Nanobody variants against a transporter-associated domain

The starting design is a 121-residue nanobody (VHH) with no reliably predicted position on its target, a transporter-associated domain-containing protein from Enterobacterales. Every structure and every effect on binding described here is computed, not measured.

The target, possibly one domain of a larger protein: MLEAIAGEFPDEDETPDIIADGDGWLVKGGADLHSLEQALDCQELVSPTADYASLAGMLLSHSGHMPTAGDVVELHNLRFEIIEVSDYRIELVRITKLSDELEV

The starting nanobody: QVQLVESGGGVVQPGRSLRLSCAASGFNFSVSRMGWYRQAPGKQRELVASILLVIGRPYYADSVKGRFTISRDNSKNTMYLQMNSLKPEDTAVYYCAKLPFNLRYEDLGVWGQGTQVTVSS

This is the structural model for those sequences.
Amino acid sequence: MLEAIAGEFPDEDETPDIIADGDGWLVKGGADLHSLEQALDCQELVSPTADYASLAGMLLSHSGHMPTAGDVVELHNLRFEIIEVSDYRIELVRITKLSDELEV
Amino acid sequence: QVQLVESGGGVVQPGRSLRLSCAASGFNFSVSRMGWYRQAPGKQRELVASILLVIGRPYYADSVKGRFTISRDNSKNTMYLQMNSLKPEDTAVYYCAKLPFNLRYEDLGVWGQGTQVTVSS
């Protein structure tokens, strides 16, 4: 039995789904929207009536089509720059917050 | 400051292999877009391979697909280019580069000094 080894969980080299990057974040398309809300300190991404739970799902639902790398989507006071897209999914997005200066 | 140091170039016979290394420092390597470019005398610098390290997605020029493989070791902040079945037309100075995430801006990369690869009998 390898009980001593079983008590030492293996390290993973995989990059996290949500990564701080300068004034914004790099976020994988598969990232969970609840986790994204916590990281961005916002509460507008998760919808109880939506049938999507990932960043890619939200962006596809908003656009109605697969975007191209370099496209920008603005919603929920956030700017989503599409960094990488595969044949069938959004792989990576850069997110920055938009200014709320108009209300003040 | 961003530093990129290429190594592993040399003179080899056609059909042989070389492995290039790019040691990186001064930035968050594991989440960057990185690339290998080459420039033959009198020609424009051209993309050979790139990788978006955050998701591990490689891209290759048609002229090297199936012969070249880009890879990395995040623990050493090092990117590699394995070049198999080398041809005389692969002769060039090879550069590693830190690229912008939006590749529409060709002038925005940071480049190493290059390493010479010569494929000759």

Numbering runs sequentially along each chain, not by an antibody scheme. All substitutions are in the nanobody's binding loops, CDR1 to CDR3. Each mutant is made from and compared with the parent sequence, meaning the best design so far.

Does combining V31L, V54I and F101Y improve binding, or is it a liability? Neither; it is predicted to be about neutral. The mutant does take up a defined position. Its Leu31 in CDR1 rests on target Ile19, and its Tyr101 in CDR3 on Leu26 and Ile83. Its Ile54 in CDR2 meets target Leu26 and Leu92 and makes a backbone hydrogen bond to Thr15. These mostly hydrophobic contacts bring no clear advantage, so the parent sequence stays.

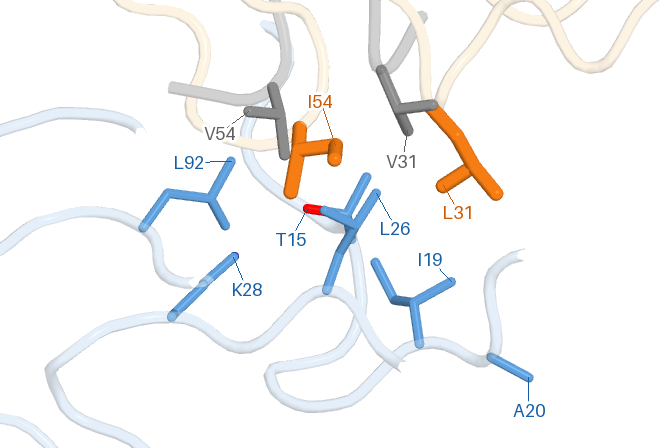
V54I and V31L, with old side chains gray and new ones orange, near target Thr15, Ile19, Leu26 and Leu92 in blue. Dashes in these pictures mark polar contacts in a single prediction; a bond that most other predictions lack is treated as absent in the text.

How does L52F alter the way the binder recognises the target? Predicted recognition worsens. A branched CDR2 side chain becomes a larger, rigid ring, which may be harder to accommodate, but neither design is placed reliably enough to tell.

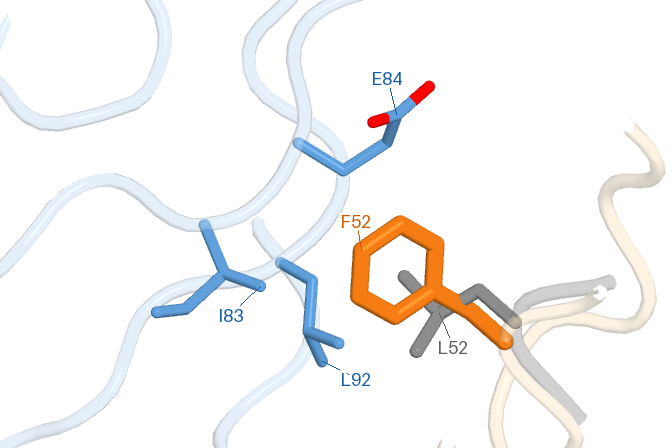
L52F with target Ile83, Glu84 and Leu92.

Can you tell whether R33Y improves or worsens binding? It worsens it, by the prediction. CDR1 trades a positive charge for a neutral ring. That could be costly against an acidic target, though neither design has dependable contacts to confirm it.

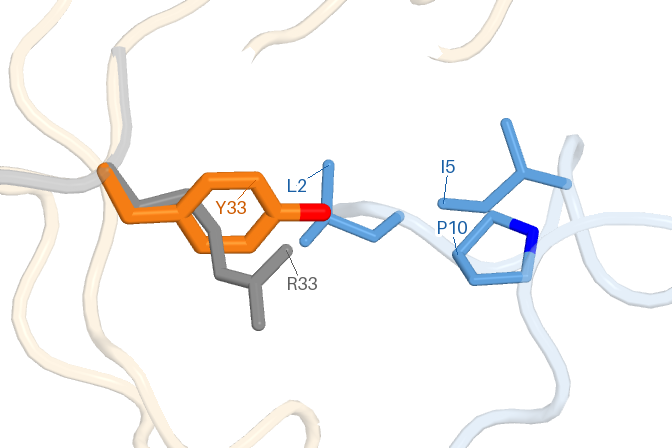
R33Y, with the old binder laid onto the new pose, near target Leu2, Ile5 and Pro10.

What's the verdict on R57K? Neutral, with computed binding about the same. Lysine keeps arginine's positive charge in CDR2, and the nanobody's placement remains uncertain. The parent sequence is unchanged.

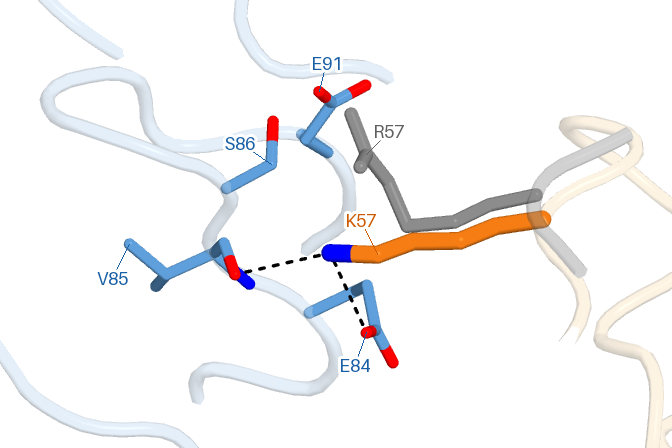
R57K beside target Glu84, Val85, Ser86 and Glu91.

Do V54T, I55T and Y59T together raise binding? They don't; they are predicted to lower it. Two aliphatic side chains and an aromatic one in CDR2 all become small, polar threonine. Lost hydrophobic surface is a plausible cause, but neither design has a settled pose, and no one substitution can be blamed.

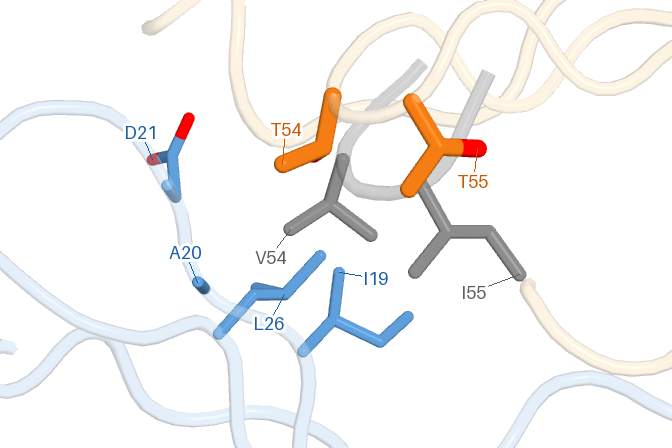
V54T and I55T, with the old binder laid onto the new pose, near target Ile19, Asp21 and Leu26.

Would L53N, F101Y and G109Q tighten or loosen the grip on the target? Loosen it, in the model. A CDR2 leucine turns polar, while CDR3 gains a hydroxyl and loses a flexible glycine. With the placement uncertain before and after, contacts cannot explain the decline.

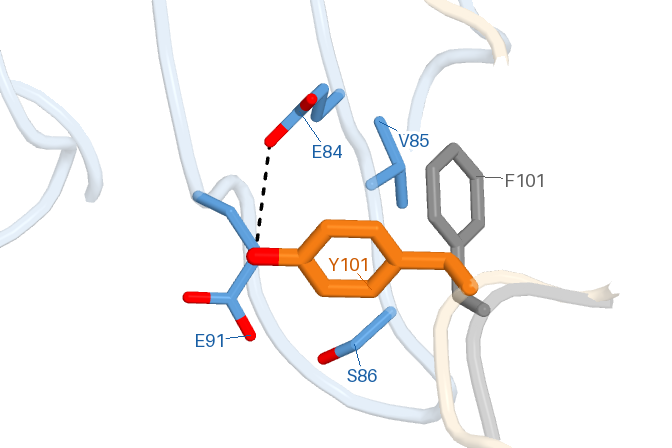
F101Y, with the old binder laid onto the new pose, near target Glu84, Val85 and Glu91.

Does L52P improve binding, or is it a liability? It's a predicted liability. Proline restricts the backbone and removes an amide hydrogen, so it may distort CDR2 as well as shrink the side chain. The mutant, like its parent, finds no definite site.

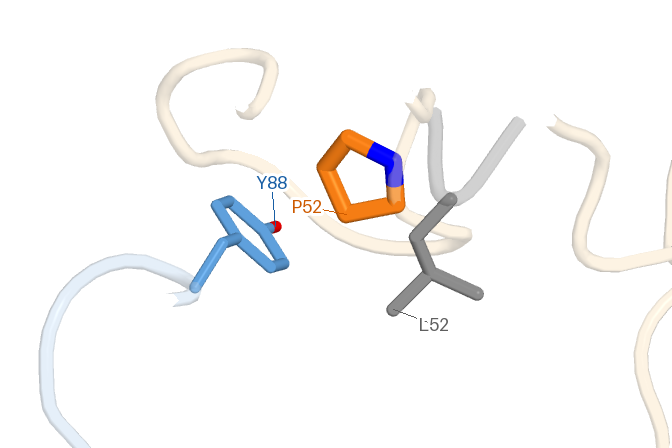
L52P, with the old binder laid onto the new pose, near target Tyr88.

How do R57K, P58I and E106L alter recognition of the target? Predicted recognition improves greatly, and this mutant becomes the parent sequence. The nanobody now has a defined pose, in which its Lys57 forms salt bridges with Glu84 and Glu91, acidic residues on the target's strands. Its Ile58 and Leu106 make no lasting contact with the target. Yet R57K alone is neutral, so one or both of the other substitutions must matter. Removing a proline from CDR2 or a negative charge from CDR3 may help the loops settle against this acidic surface.

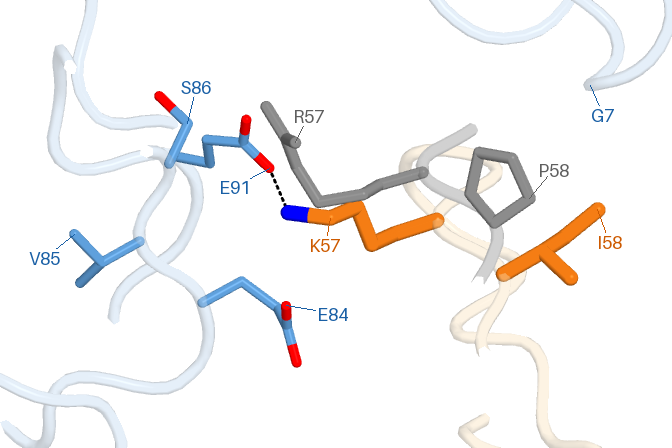
R57K and P58I with target Gly7, Glu84, Ser86 and Glu91.

Can you tell whether F101N improves or worsens binding? It worsens modelled binding. The binder's Phe101 lies against target Leu26 and Ile83, whereas Asn101 reaches only Ile83, and the pose moves. A small polar amide probably covers this hydrophobic patch less well than a ring.

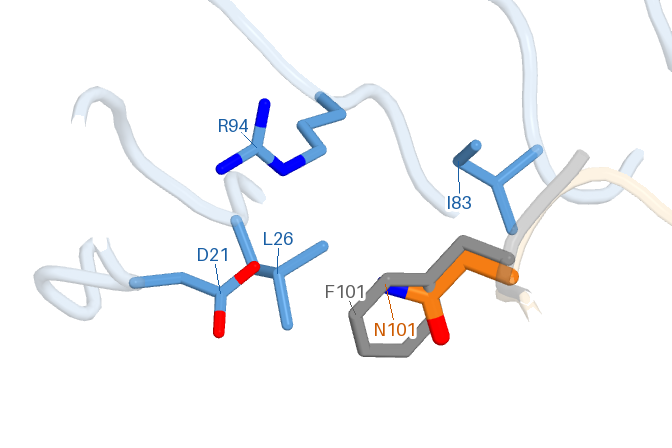
F101N with target Asp21, Leu26, Ile83 and Arg94.

What's the verdict on I55L? Favourable: predicted binding improves, and the substitution joins the parent sequence. In CDR2, Ile55 sits against target Glu84 and Leu92, while Leu55 sits against Lys28 and Glu84. The nanobody also shifts, and its Arg104 in CDR3 gains a hydrogen bond to the backbone of target Ala69. Leucine and isoleucine are the same size, so the benefit may come from different branching that lets the whole interface seat better.

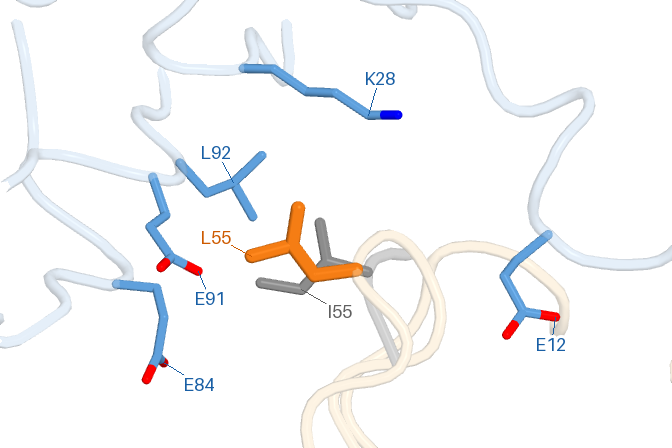
I55L among target Lys28, Glu84, Glu91 and Leu92.

Do V54S, K57E and R104E together raise binding? They don't; computed binding falls sharply. In the parent sequence, Val54 contacts target Thr15 and Leu92, Lys57 pairs with Glu84 and Glu91, and Arg104 pairs with Asp71. The mutant has no reliable pose. Two charge reversals facing acidic residues probably create repulsion, and serine offers less hydrophobic surface, but the three effects cannot be separated.

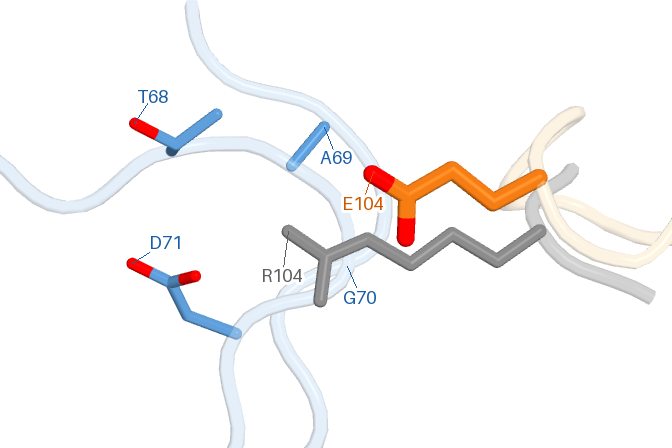
R104E, with the mutant laid onto the earlier pose, near target Ala69, Gly70 and Asp71.

Would R104Y tighten or loosen the grip? Loosen it considerably, the prediction says. The binder's Arg104 hydrogen-bonds to the backbone of target Ala69 and Gly70, rests on Gly70 and forms a salt bridge with Asp71. Tyr104 holds no steady contact, the pose changes, and the binder's Asn102 stops packing against target Glu81. Arginine combines a charge with several hydrogen-bond donors, which tyrosine apparently cannot replace where this target loop runs into a strand.

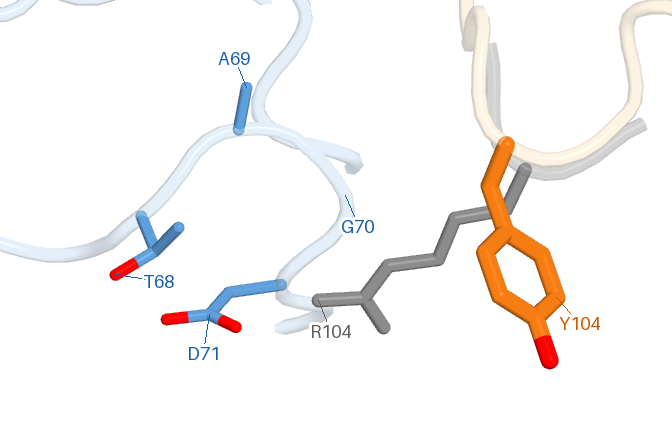
R104Y with target Thr68, Ala69, Gly70 and Asp71.

Does L52K improve binding, or is it a liability? It's a severe liability in the model. The binder's Leu52 nestles against target Glu84 and Leu92, and with lysine there the defined pose is lost. A nearby glutamate does not guarantee that a positive charge will help: this spot seems to need hydrophobic packing, and burying a charge can be costly.

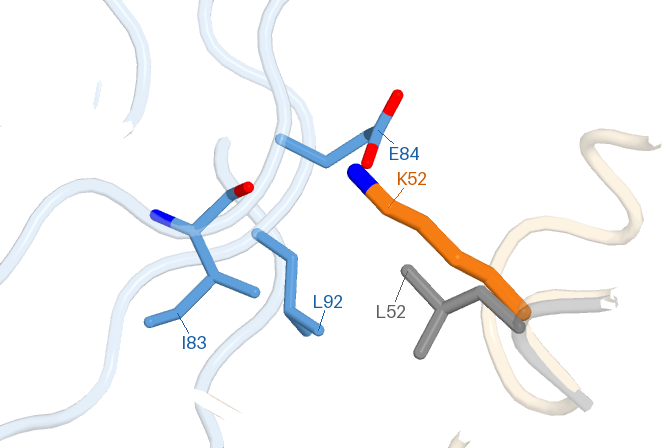
L52K, with the mutant laid onto the earlier pose, near target Ile83, Glu84 and Leu92.

How do F101P, R104H and Y105F alter recognition? Predicted recognition becomes far worse, and the nanobody can no longer be placed with confidence. CDR3 gives up the ring that covers target Leu26 and Ile83, the arginine that pairs with Asp71, and the hydroxyl of Tyr105, a residue that only grazes Glu81. The single mutants at 101 and 104 make those positions the likelier causes, though neither is isolated here.

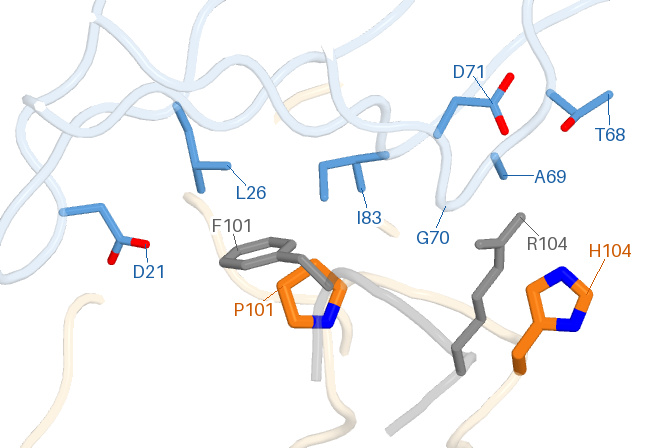
R104H and F101P with target Leu26, Ala69, Gly70, Asp71 and Ile83.

Can you tell whether F101R improves or worsens binding? It is expected to worsen it greatly. Phe101's packing against target Leu26 and Ile83 gives way to an uncertain pose. Arginine is large but charged, so together with F101N this suggests that the position needs a hydrophobic surface as well as bulk.

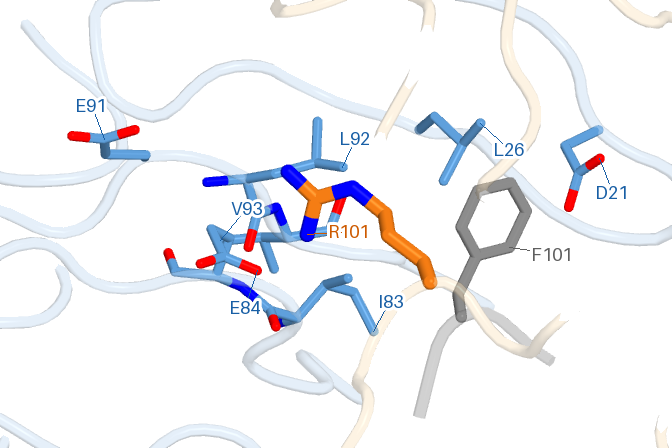
F101R, with the mutant laid onto the earlier pose, near target Asp21, Leu26, Ile83 and Leu92.

What's the verdict on G56Y? Strongly unfavourable, with much weaker predicted binding. Gly56 in CDR2 only brushes target Glu12, yet the mutant loses its defined placement. So faint a contact does not explain the result. The loop may need glycine's backbone freedom, or may lack room for a ring.

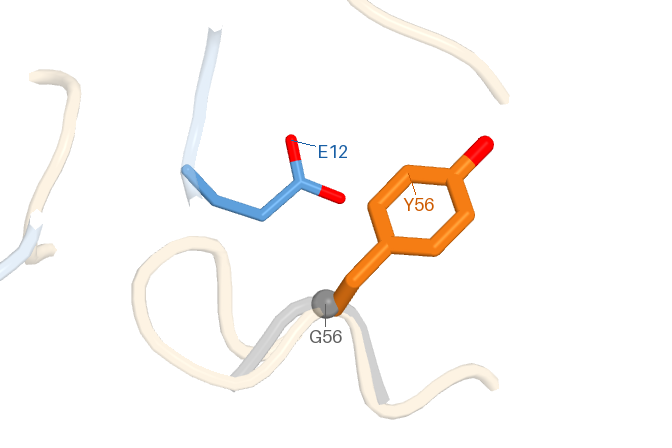
G56Y, with the mutant laid onto the earlier pose, near target Glu12.

Do L52V, N102H and Y105F together raise binding? They don't; modelled binding drops steeply, and no dependable pose remains. In the parent sequence, Leu52 meets target Glu84 and Leu92, Asn102 hydrogen-bonds to and lies against Glu81, and Tyr105 skims that same glutamate. Valine may be too short and histidine may not match asparagine's bonding geometry, but each substitution's share is unknown.

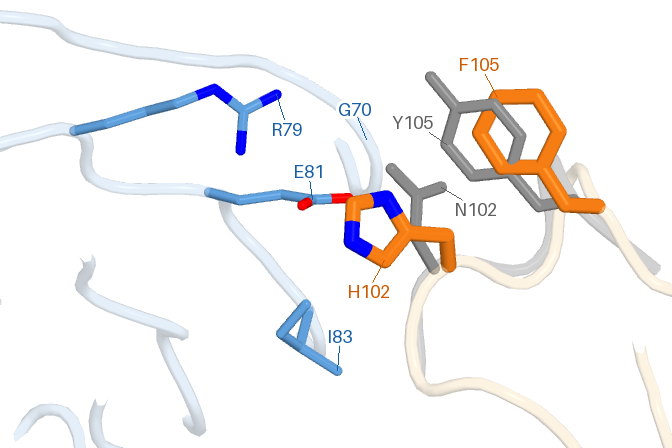
N102H and Y105F with target Gly70, Arg79, Glu81 and Ile83.

Would G109T tighten or loosen the grip? Tighten it, by the computation, and the mutant becomes the parent sequence. Neither Gly109 nor Thr109 keeps a contact with the target, so direct interactions do not account for the gain. The pose does move, and threonine may act by limiting the shapes CDR3 can adopt.

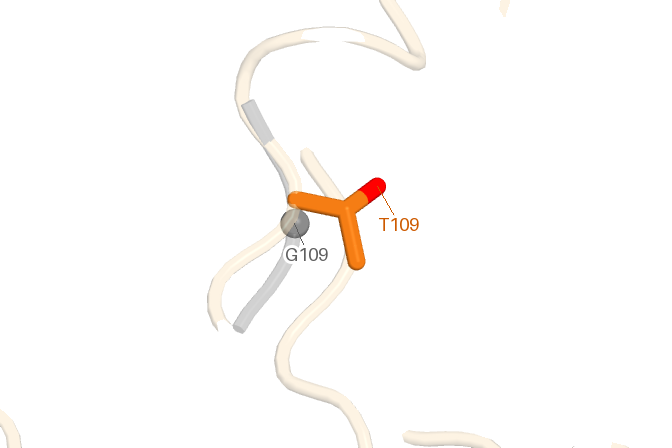
G109T, with no target residue close enough to be drawn.

Does Y105R improve binding, or is it a liability? It's a liability, with weaker predicted binding. The binder's Tyr105 lightly touches target Arg79 and Glu81, while Arg105 makes no persistent contact. Repulsion from Arg79 might offset any attraction to Glu81, or the ring may help support CDR3.

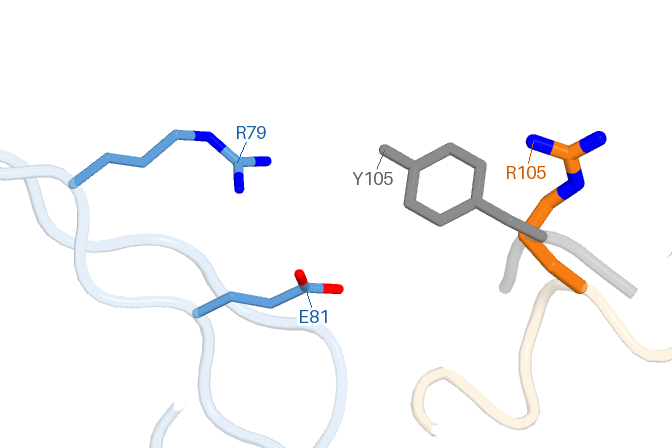
Y105R beside target Arg79 and Glu81.

The best design overall carries I55L, R57K, P58I, E106L and G109T. It is predicted to bind far better than the start, and its interface is modelled with moderate confidence.

Its sequence: QVQLVESGGGVVQPGRSLRLSCAASGFNFSVSRMGWYRQAPGKQRELVASILLVLGKIYYADSVKGRFTISRDNSKNTMYLQMNSLKPEDTAVYYCAKLPFNLRYLDLTVWGQGTQVTVSS

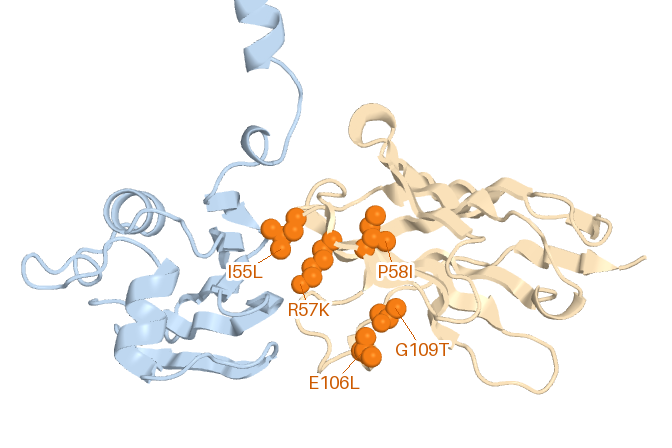
The whole final complex, with the target pale blue, the binder pale orange and the side chains that differ from the start as orange spheres.

The predictions favor a binder that covers the hydrophobic residues on the target's strands and brings positive charges to the acidic residues around them. Binder Val31 lies on target Ile19 and Leu26, Phe101 on Leu26 and Ile83, and Leu52 and Val54 on Leu92, while Leu52 and Leu55 pack against Glu84. An aromatic ring is favored at 101, and leucine at 52 and 55.

On the polar side, binder Arg33 and Lys57 form salt bridges with target Glu84. Binder Asn102 hydrogen-bonds to Glu81 and the Gly70 backbone, and Arg104 engages both Asp71 and the Ala69 backbone. Thr109 and the Ile58 and Leu106 pair are also worth keeping in the binder, though any help they give appears indirect.

The predictions disfavor replacing the arginine at 33 or 104, putting a small polar or charged residue at 101, and placing a ring, proline or charge at 52. They also argue against bulk at Gly56, arginine at 105, and acidic side chains facing the target's own acids.